# Mutating a minibinder against a GntR family regulator

The starting design is a 92-residue minibinder that sits against its target with one helix and one strand. The target is a bacterial GntR family transcriptional regulator, or possibly one domain of it.

Target sequence: MNSFSEIAHKSGKEAGSQIMKFEVQDASPPIATELNLVTGEQVYYIKRLRFIEDNAAQLEETWMSVARFPDLTVAHMQKSKFSYIENECGIKIIGTFETFSPTFPTPEIASILRISPRDPILKIQTQAVDSNSIPLDYSLLYSNIFEFRVKYFFPR

Starting design: KRRIVINIEARNPRDPGDGVEDDIIVDEDDVEDDEEGALEQLLAGFVRAMKKAKDDEEAREITQGFIKRLVYILRKVYGLLDVRIQVMYIYE

Backbone model:
Amino acid sequence: MNSFSEIAHKSGKEAGSQIMKFEVQDASPPIATELNLVTGEQVYYIKRLRFIEDNAAQLEETWMSVARFPDLTVAHMQKSKFSYIENECGIKIIGTFETFSPTFPTPEIASILRISPRDPILKIQTQAVDSNSIPLDYSLLYSNIFEFRVKYFFPR
Amino acid sequence: KRRIVINIEARNPRDPGDGVEDDIIVDEDDVEDDEEGALEQLLAGFVRAMKKAKDDEEAREITQGFIKRLVYILRKVYGLLDVRIQVMYIYE
């Protein structure tokens, strides 16, 4: 059965995303703060590229505690992070918080998204929390606003 | 049952007094449109789409799409380049 994402991308083989990196690292002070961890605790670092209609549309960086999610795999991230948390780990997600702000890409992000460093992108900071308001993840998303500009009409 | 709270702040960097601050609250059962101006059509479409959302994941996707389009319009139509929007999704 083809998912909607597979049909939309025409590739048929990629479900709307590609995992570019999946590794364990020590949490930096900012990441430890965001995840309510001690600096130096182990975290997964996942880098994912998302596509809309065969165009790279969003680069996502995600950090999650290794101690809390010791059996997280690439396959879990390819399917659904939230499904893994709720259905396999039995942890209820009671909310998410997102902050959207325009910014300019770094040269690396511009190259990955195939845009000019002078093209604005949308930076999205996002975090899900459990029933005790403890962070479950932390993500930075860099969205290509250029693709939406082509597809929208201005209202009169 | 879900609630989505959207806090909007957008400013003209050349004139900080030129801008908008607004809050939008979308409850699963009831949404009143109290926003004025050229963005009314976009908000109405968002409200209609949210009433048809199947689950929390679809609702979040619809909201992200609305916010991306809103940021585009705020910047390109109204020249409000310094935009910050915060969204809180509450699931029950």
């Amino acid at each position: 059965m083809n998912s909607f994402s597979e049909i939309a991308h025409k590739s048929g083989k990629e479900a709307g995303s590609q995992i570019m990196k999946f590794e364990v690292q020590d949490a930096s002070p900012p990441i430890a703060t965001e995840l309510n961890l001690v600096t130096g605790e182990q975290v997964y670092y996942i880098k994912r590229l998302r596509f809309i209609e065969d165009n790279a549309a969003q680069l996502e960086e995600t950090w999650m505690s290794v101690a809390r999610f010791p059996d997280l795999t690439v396959a879990h991230m390819q399917k659904s992070k939230f499904s893994y948390i709720e259905n396999e780990c039995g942890i209820k997600i009671i909310g998410t918080f997102e902050t959207f702000s325009p910014t300019f890409p770094t040269p690396e992000i511009a190259s990955i998204l195939r845009i000019s460093p002078r093209d604005p992108i949308l930076k999205i900071q996002t975090q899900a929390v459990d029933s005790n308001s403890i962070p479950l993840d932390y993500s930075l998303l860099y969205s290509n606003i250029f693709e939406f500009r082509v597809k929208y009409f201005f209202p009169r | 049952k879900r609630r989505i709270v959207i806090n909007i702040e957008a400013r003209n960097p050349r004139d900080p007094g030129d801008g908008v601050e607004d809050d939008i609250i979308v409850d699963e059962d009831d949404v009143e449109d109290d926003e004025e101006g050229a963005l009314e059509q976009l908000l109405a479409g968002f409200v209609r789409a949210m009433k048809k959302a199947k689950d929390d994941e679809e609702a979040r996707e619809i909201t992200q799409g609305f916010i991306k389009r809103l940021v585009y319009i705020l910047r390109k139509v109204y020249g409000l380049l310094d935009v910050r929007i915060q969204v809180m999704y509450i699931y029950e």

All structures and outcomes here are computed, and none has been tested in the laboratory.

The binder's third strand pairs with a target strand, with I85, V87, Y89 and Y91 making backbone hydrogen bonds to the target's F100, E98, T96 and I94, respectively. Alongside, the binder's second helix lies across a largely hydrophobic surface that includes the target's F82, F100, P102 and L122. Each round mutates the reference, meaning the best design so far.

## Round 1

Could R75P boost the binder's affinity for the target? No, it is predicted to reduce binding sharply, and the starting design remains the reference.

R75, in the binder's second helix, rests against the target's P102. With proline there, no reliable bound arrangement emerges. Proline lacks the backbone NH that a helix uses for hydrogen bonding, so the damage may extend beyond one contact to the shape of the helix.

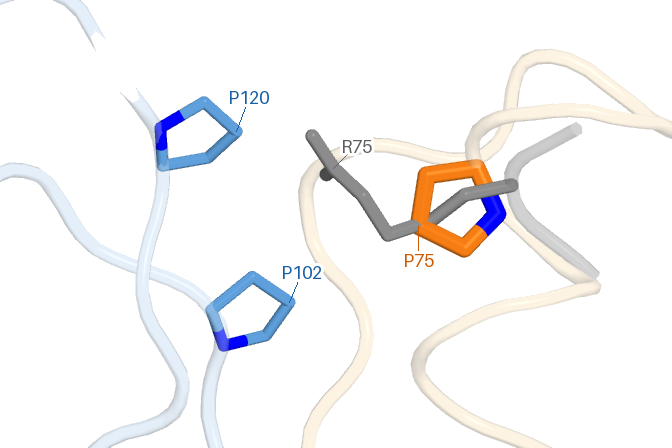
R75P near the target's P102 and P120, with the old side chain gray, the new one orange and target residues blue. Throughout, dashed lines are the polar contacts of just the one model drawn; the discussion ignores those that don't recur across predictions.

## Round 2

Does Q64R impair binding? No, it improves predicted binding, and this variant becomes the reference.

Q64, in the same helix, hydrogen-bonds to the target's E98 and lies against F100. Arginine keeps the F100 contact and forms a salt bridge with E98, so charge pairing is a plausible source of the gain. The binder also shifts: its R69 and Y72 reach the target's F153, while its V77 leaves F154.

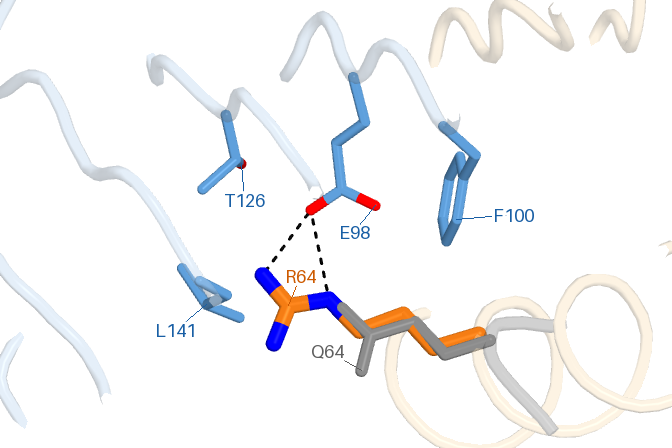
Q64R with the target's E98, F100, T126 and L141.

## Round 3

Might the I90L variant be expected to bind more poorly? No, binding is expected to be similar, and the mutation is not kept.

I90, in the binder's third strand, only grazes the target's I94. Leucine brushes I94 and G95 just as lightly. A few contacts change elsewhere, but this side chain seems too peripheral for the swap to matter.

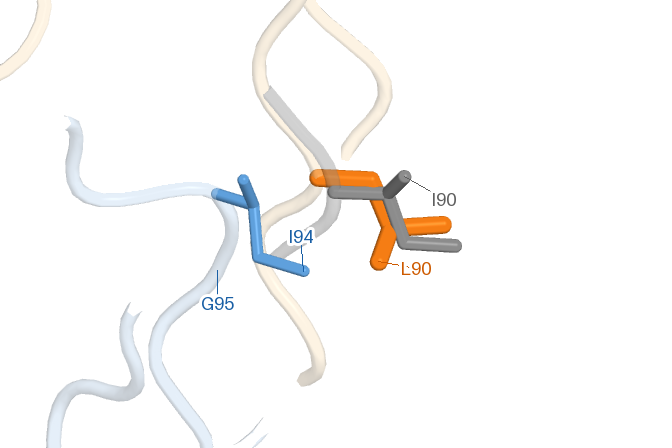
I90L beside the target's I94 and G95.

## Round 4

Does K68F raise binding? It doesn't; predicted binding is flat, so lysine stays.

The binder's K68, in the second helix, hydrogen-bonds to the target's Q58 and touches L122 and I145. Phenylalanine gives up that bond and, as the binder shifts, settles against F100, L122, I124, S143 and F148. The new hydrophobic packing may roughly repay the lost polar interaction.

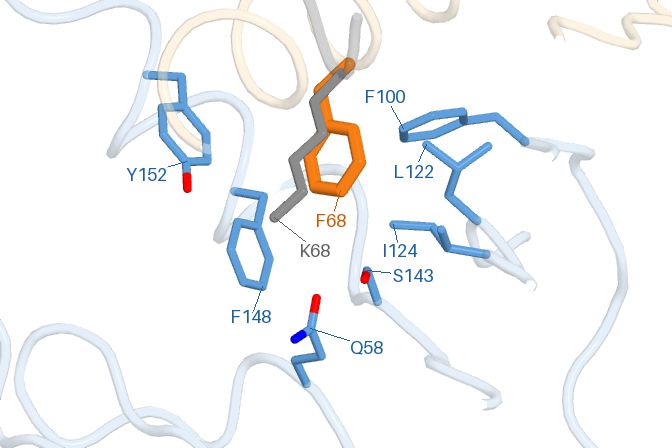
K68F among the target's Q58, F100, L122, I124, S143, F148 and Y152.

## Round 5

What does Y91F do to target engagement? No overall change is predicted, and the reference stays the same.

Y91, in the binder's pairing strand, lies against the target's I93, I94 and G95 and hydrogen-bonds to T96. Phenylalanine loses the T96 bond but keeps the packing and the backbone bond to I94, and adds contact with F82. The hydroxyl therefore appears dispensable.

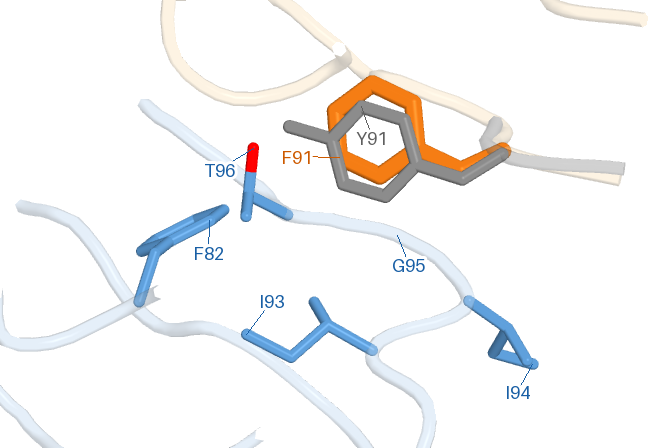
Y91F with the target's F82, I93, I94, G95 and T96.

## Round 6

Would V83I be a gain or a loss for binding? A predicted loss, so valine stays.

Both side chains at this binder strand position rest on the target's P102. Elsewhere, the binder's K68 gains contact with the target's F148, and its R75 with P120. The extra methyl group may fit awkwardly, but the contacts do not explain the decline.

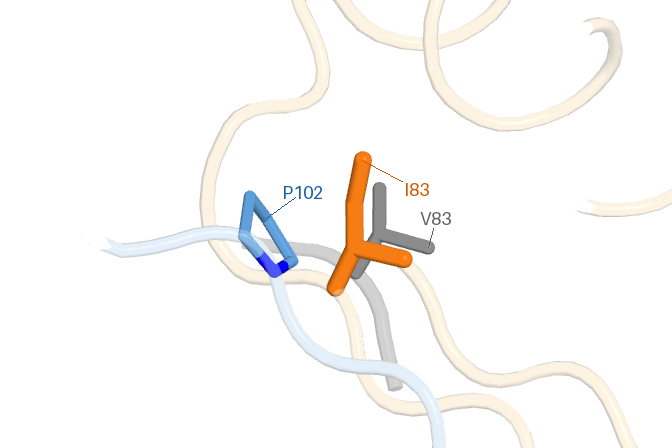
V83I against the target's P102.

## Round 7

Could Y89S boost affinity? Yes, it is predicted to boost binding by a large margin. The new reference carries both Q64R and Y89S.

The binder's Y89, in the pairing strand, lies over the target's T96 and E98 and hydrogen-bonds to E98. Serine retains only the backbone bond to T96. The binder's R64 now packs against E98, and its D56 forms a salt bridge with the target's K92, though it also nears the like-charged E86. The binder's R60 loses a salt bridge to E98, and its Y91 loses the hydrogen bond to T96.

One reading is that the bulky ring crowds the interface, and removing it lets the helix seat better.

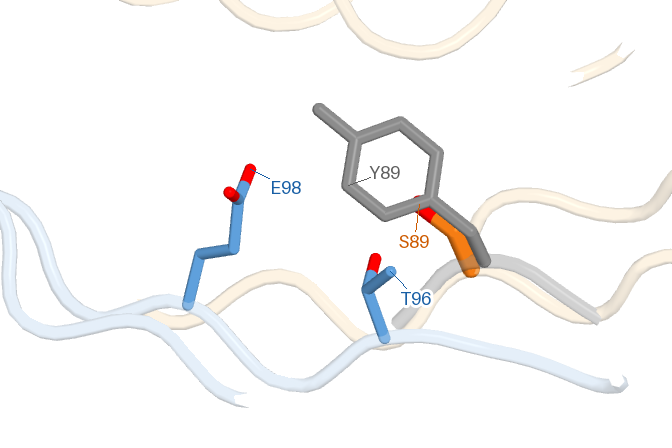
Y89S beside the target's T96 and E98.

## Round 8

Does R60H impair binding? No, predicted binding is left intact, but with no clear gain the mutation is dropped.

R60, in the binder's second helix, leans on the target's F82, whereas the shorter histidine touches T96. The binder's Y91 loses contact with I93 and T96, and its R69 picks up the target's F154. These exchanges seem to balance out.

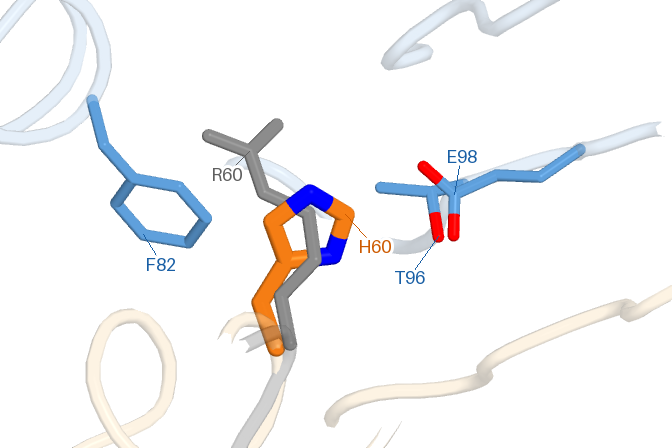
R60H with the target's F82, T96 and E98.

## Round 9

Might the I67A variant be expected to bind more poorly? Yes, far poorer binding is expected, and isoleucine is retained.

I67 extends from the binder's second helix onto the target's F100. Alanine still touches that ring, but offers much less hydrophobic surface. The binder shifts, its I85 comes against F100, and its D56 and K68 lose the target's F82 and I145, respectively. Isoleucine's bulk probably fills the space over F100 and keeps the helix in position.

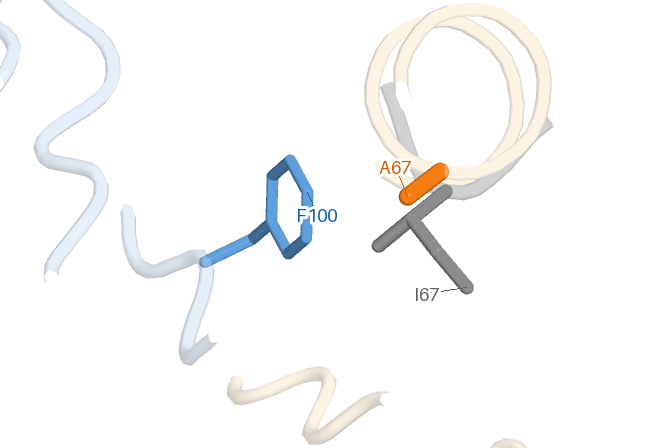
I67A against the target's F100.

## Round 10

Does G45D raise binding? It doesn't; it lowers predicted binding and is discarded.

Position 45 is in the binder's first helix, and neither glycine nor aspartate makes lasting contact with the target. The contacts offer no explanation, although a charged side chain could disturb the binder's own packing.

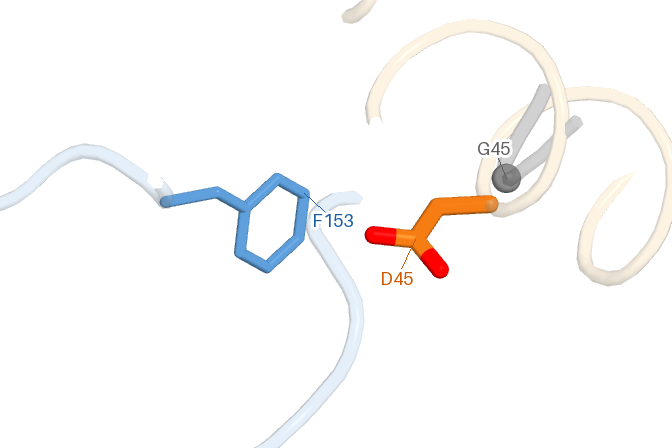
G45D with the target's F153.

## Round 11

What does L81I do to target engagement? Weaker engagement is predicted, so leucine stays.

Either residue at this position in the binder's third strand only skims the target's P102. Farther off, the binder's K68 leaves the target's I145 for S143 and F148, and its D56 loses F82. Branching closer to the backbone may alter the binder's packing, which would make the effect indirect.

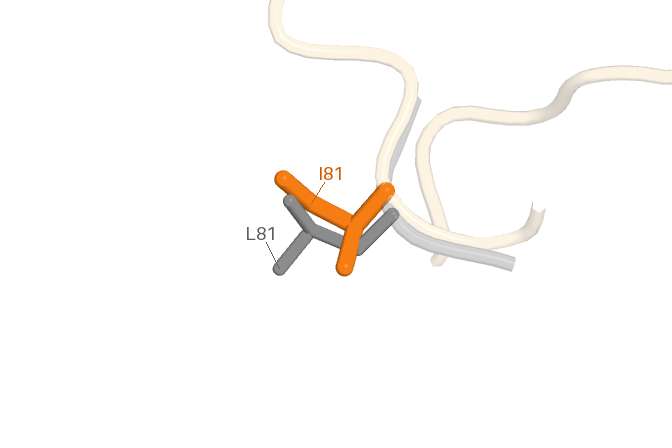
L81I, with no target residue close enough to be drawn.

## Round 12

Would E57Q be a gain or a loss for binding? A loss is predicted, and the reference stands.

E57, in the binder's second helix, hydrogen-bonds to the target's S80 and lies against F82. Glutamine hardly reaches either, and the neighboring D56 also loses F82. The charged carboxylate may be the better hydrogen-bond acceptor here, holding this end of the helix close.

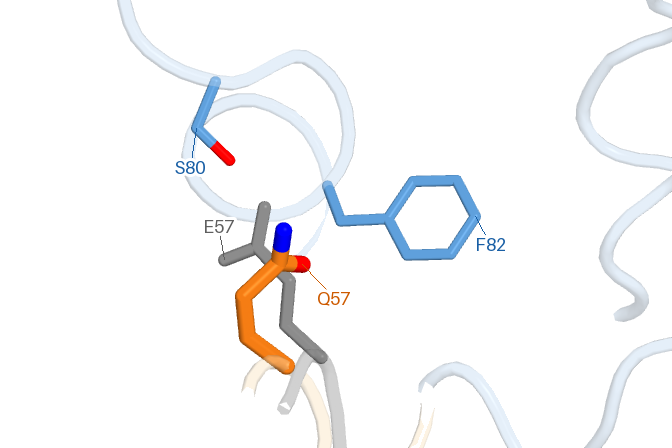
E57Q near the target's S80 and F82.

## Round 13

Could K76R boost affinity? No, computed binding stays level, and the mutation is not carried forward.

K76, late in the binder's second helix, just brushes the target's F146. Arginine makes fuller contact with the ring but also approaches the target's positively charged R149. Repulsion may cancel the benefit of the packing.

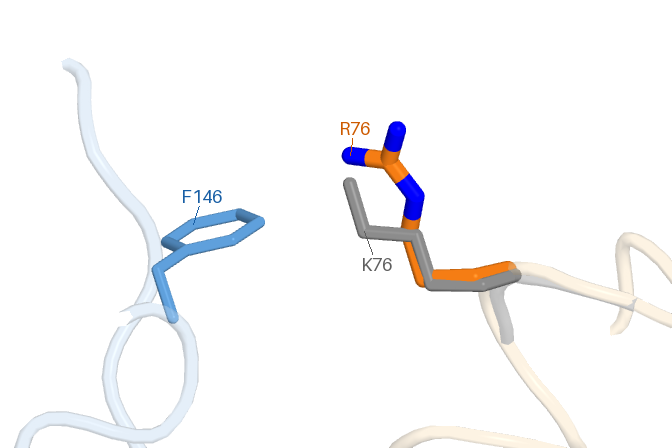
K76R beside the target's F146.

## Round 14

Does E61Q impair binding? Yes, predicted binding is impaired, so glutamate stays.

Neither residue at this position in the binder's second helix holds a steady contact with the target. Even so, the binder shifts, and its D56 and E57 both lose the target's F82. The negative charge may help position the helix, but no direct contact accounts for it.

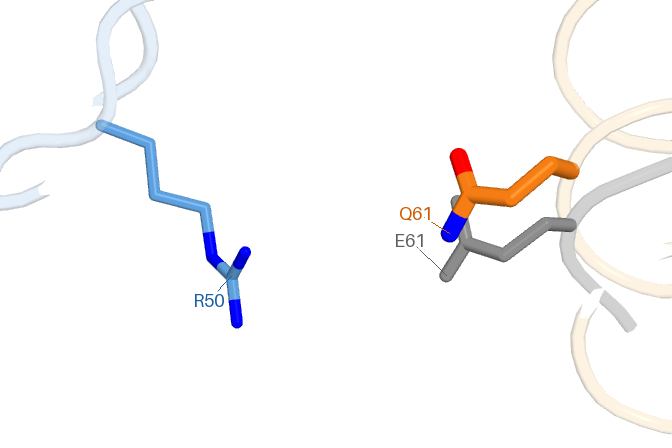
E61Q with the target's R50.

## Round 15

Might the Y72H variant be expected to bind more poorly? Yes, poorer binding is expected, and tyrosine is kept.

Y72, in the binder's second helix, packs against the target's F146 and F153. Histidine touches Y152 instead, and the binder shifts so that its A38 and V77 meet the target's F154. The smaller, more polar ring probably suits this aromatic patch less well.

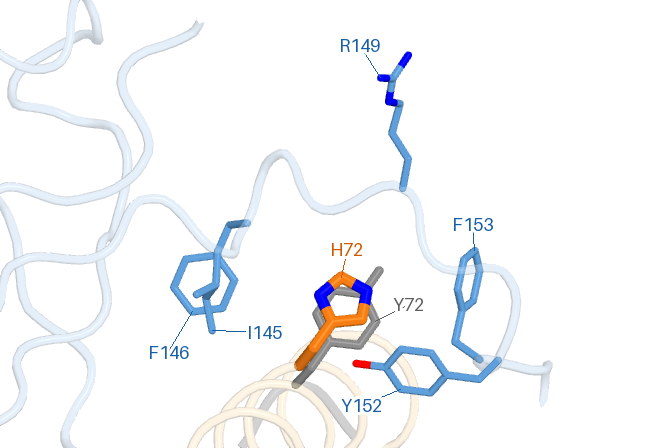
Y72H among the target's I145, F146, R149, Y152 and F153.

## Which design comes out best?

The best design carries Q64R and Y89S. It is predicted to bind far better than the starting design, and its interface is modelled with confidence.

Final design: KRRIVINIEARNPRDPGDGVEDDIIVDEDDVEDDEEGALEQLLAGFVRAMKKAKDDEEAREITRGFIKRLVYILRKVYGLLDVRIQVMSIYE

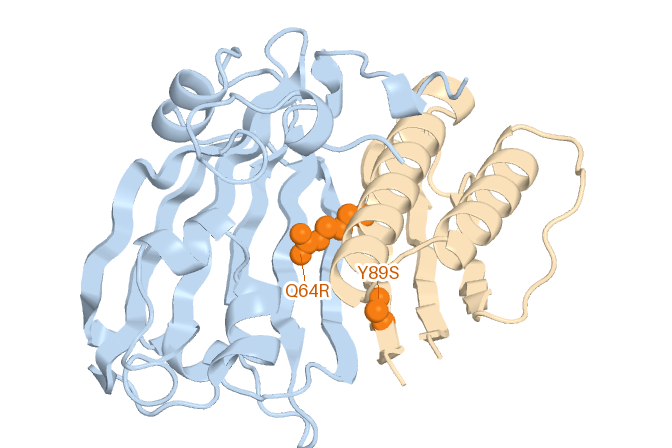
The whole final complex, with the target pale blue, the binder pale orange and the side chains that differ from the start as orange spheres.

## What does this target want from a binder?

The predictions favor a strand that pairs with the target's I94 to F100 stretch through binder positions 85, 87, 89 and 91. A small serine does much better than tyrosine at 89, and either tyrosine or phenylalanine serves at 91.

On the binder's helix, they favor a bulky hydrophobic residue at 67 over the target's F100, and arginine at 64 to pair with E98. They also favor tyrosine at 72 against the target's F146 and F153, and glutamate at 57 beside S80 and F82. Binder positions 60, 68, 76 and 90 tolerate the alternatives tried without a predicted gain.

The clearest things to avoid in the binder are proline at 75 and alanine at 67. The predictions also go against histidine at 72, glutamine at 57 or 61, aspartate at 45, and isoleucine at 81 or 83. Positions 45, 61 and 81 have little or no contact with the target, so a residue outside the direct contacts is not necessarily free to change.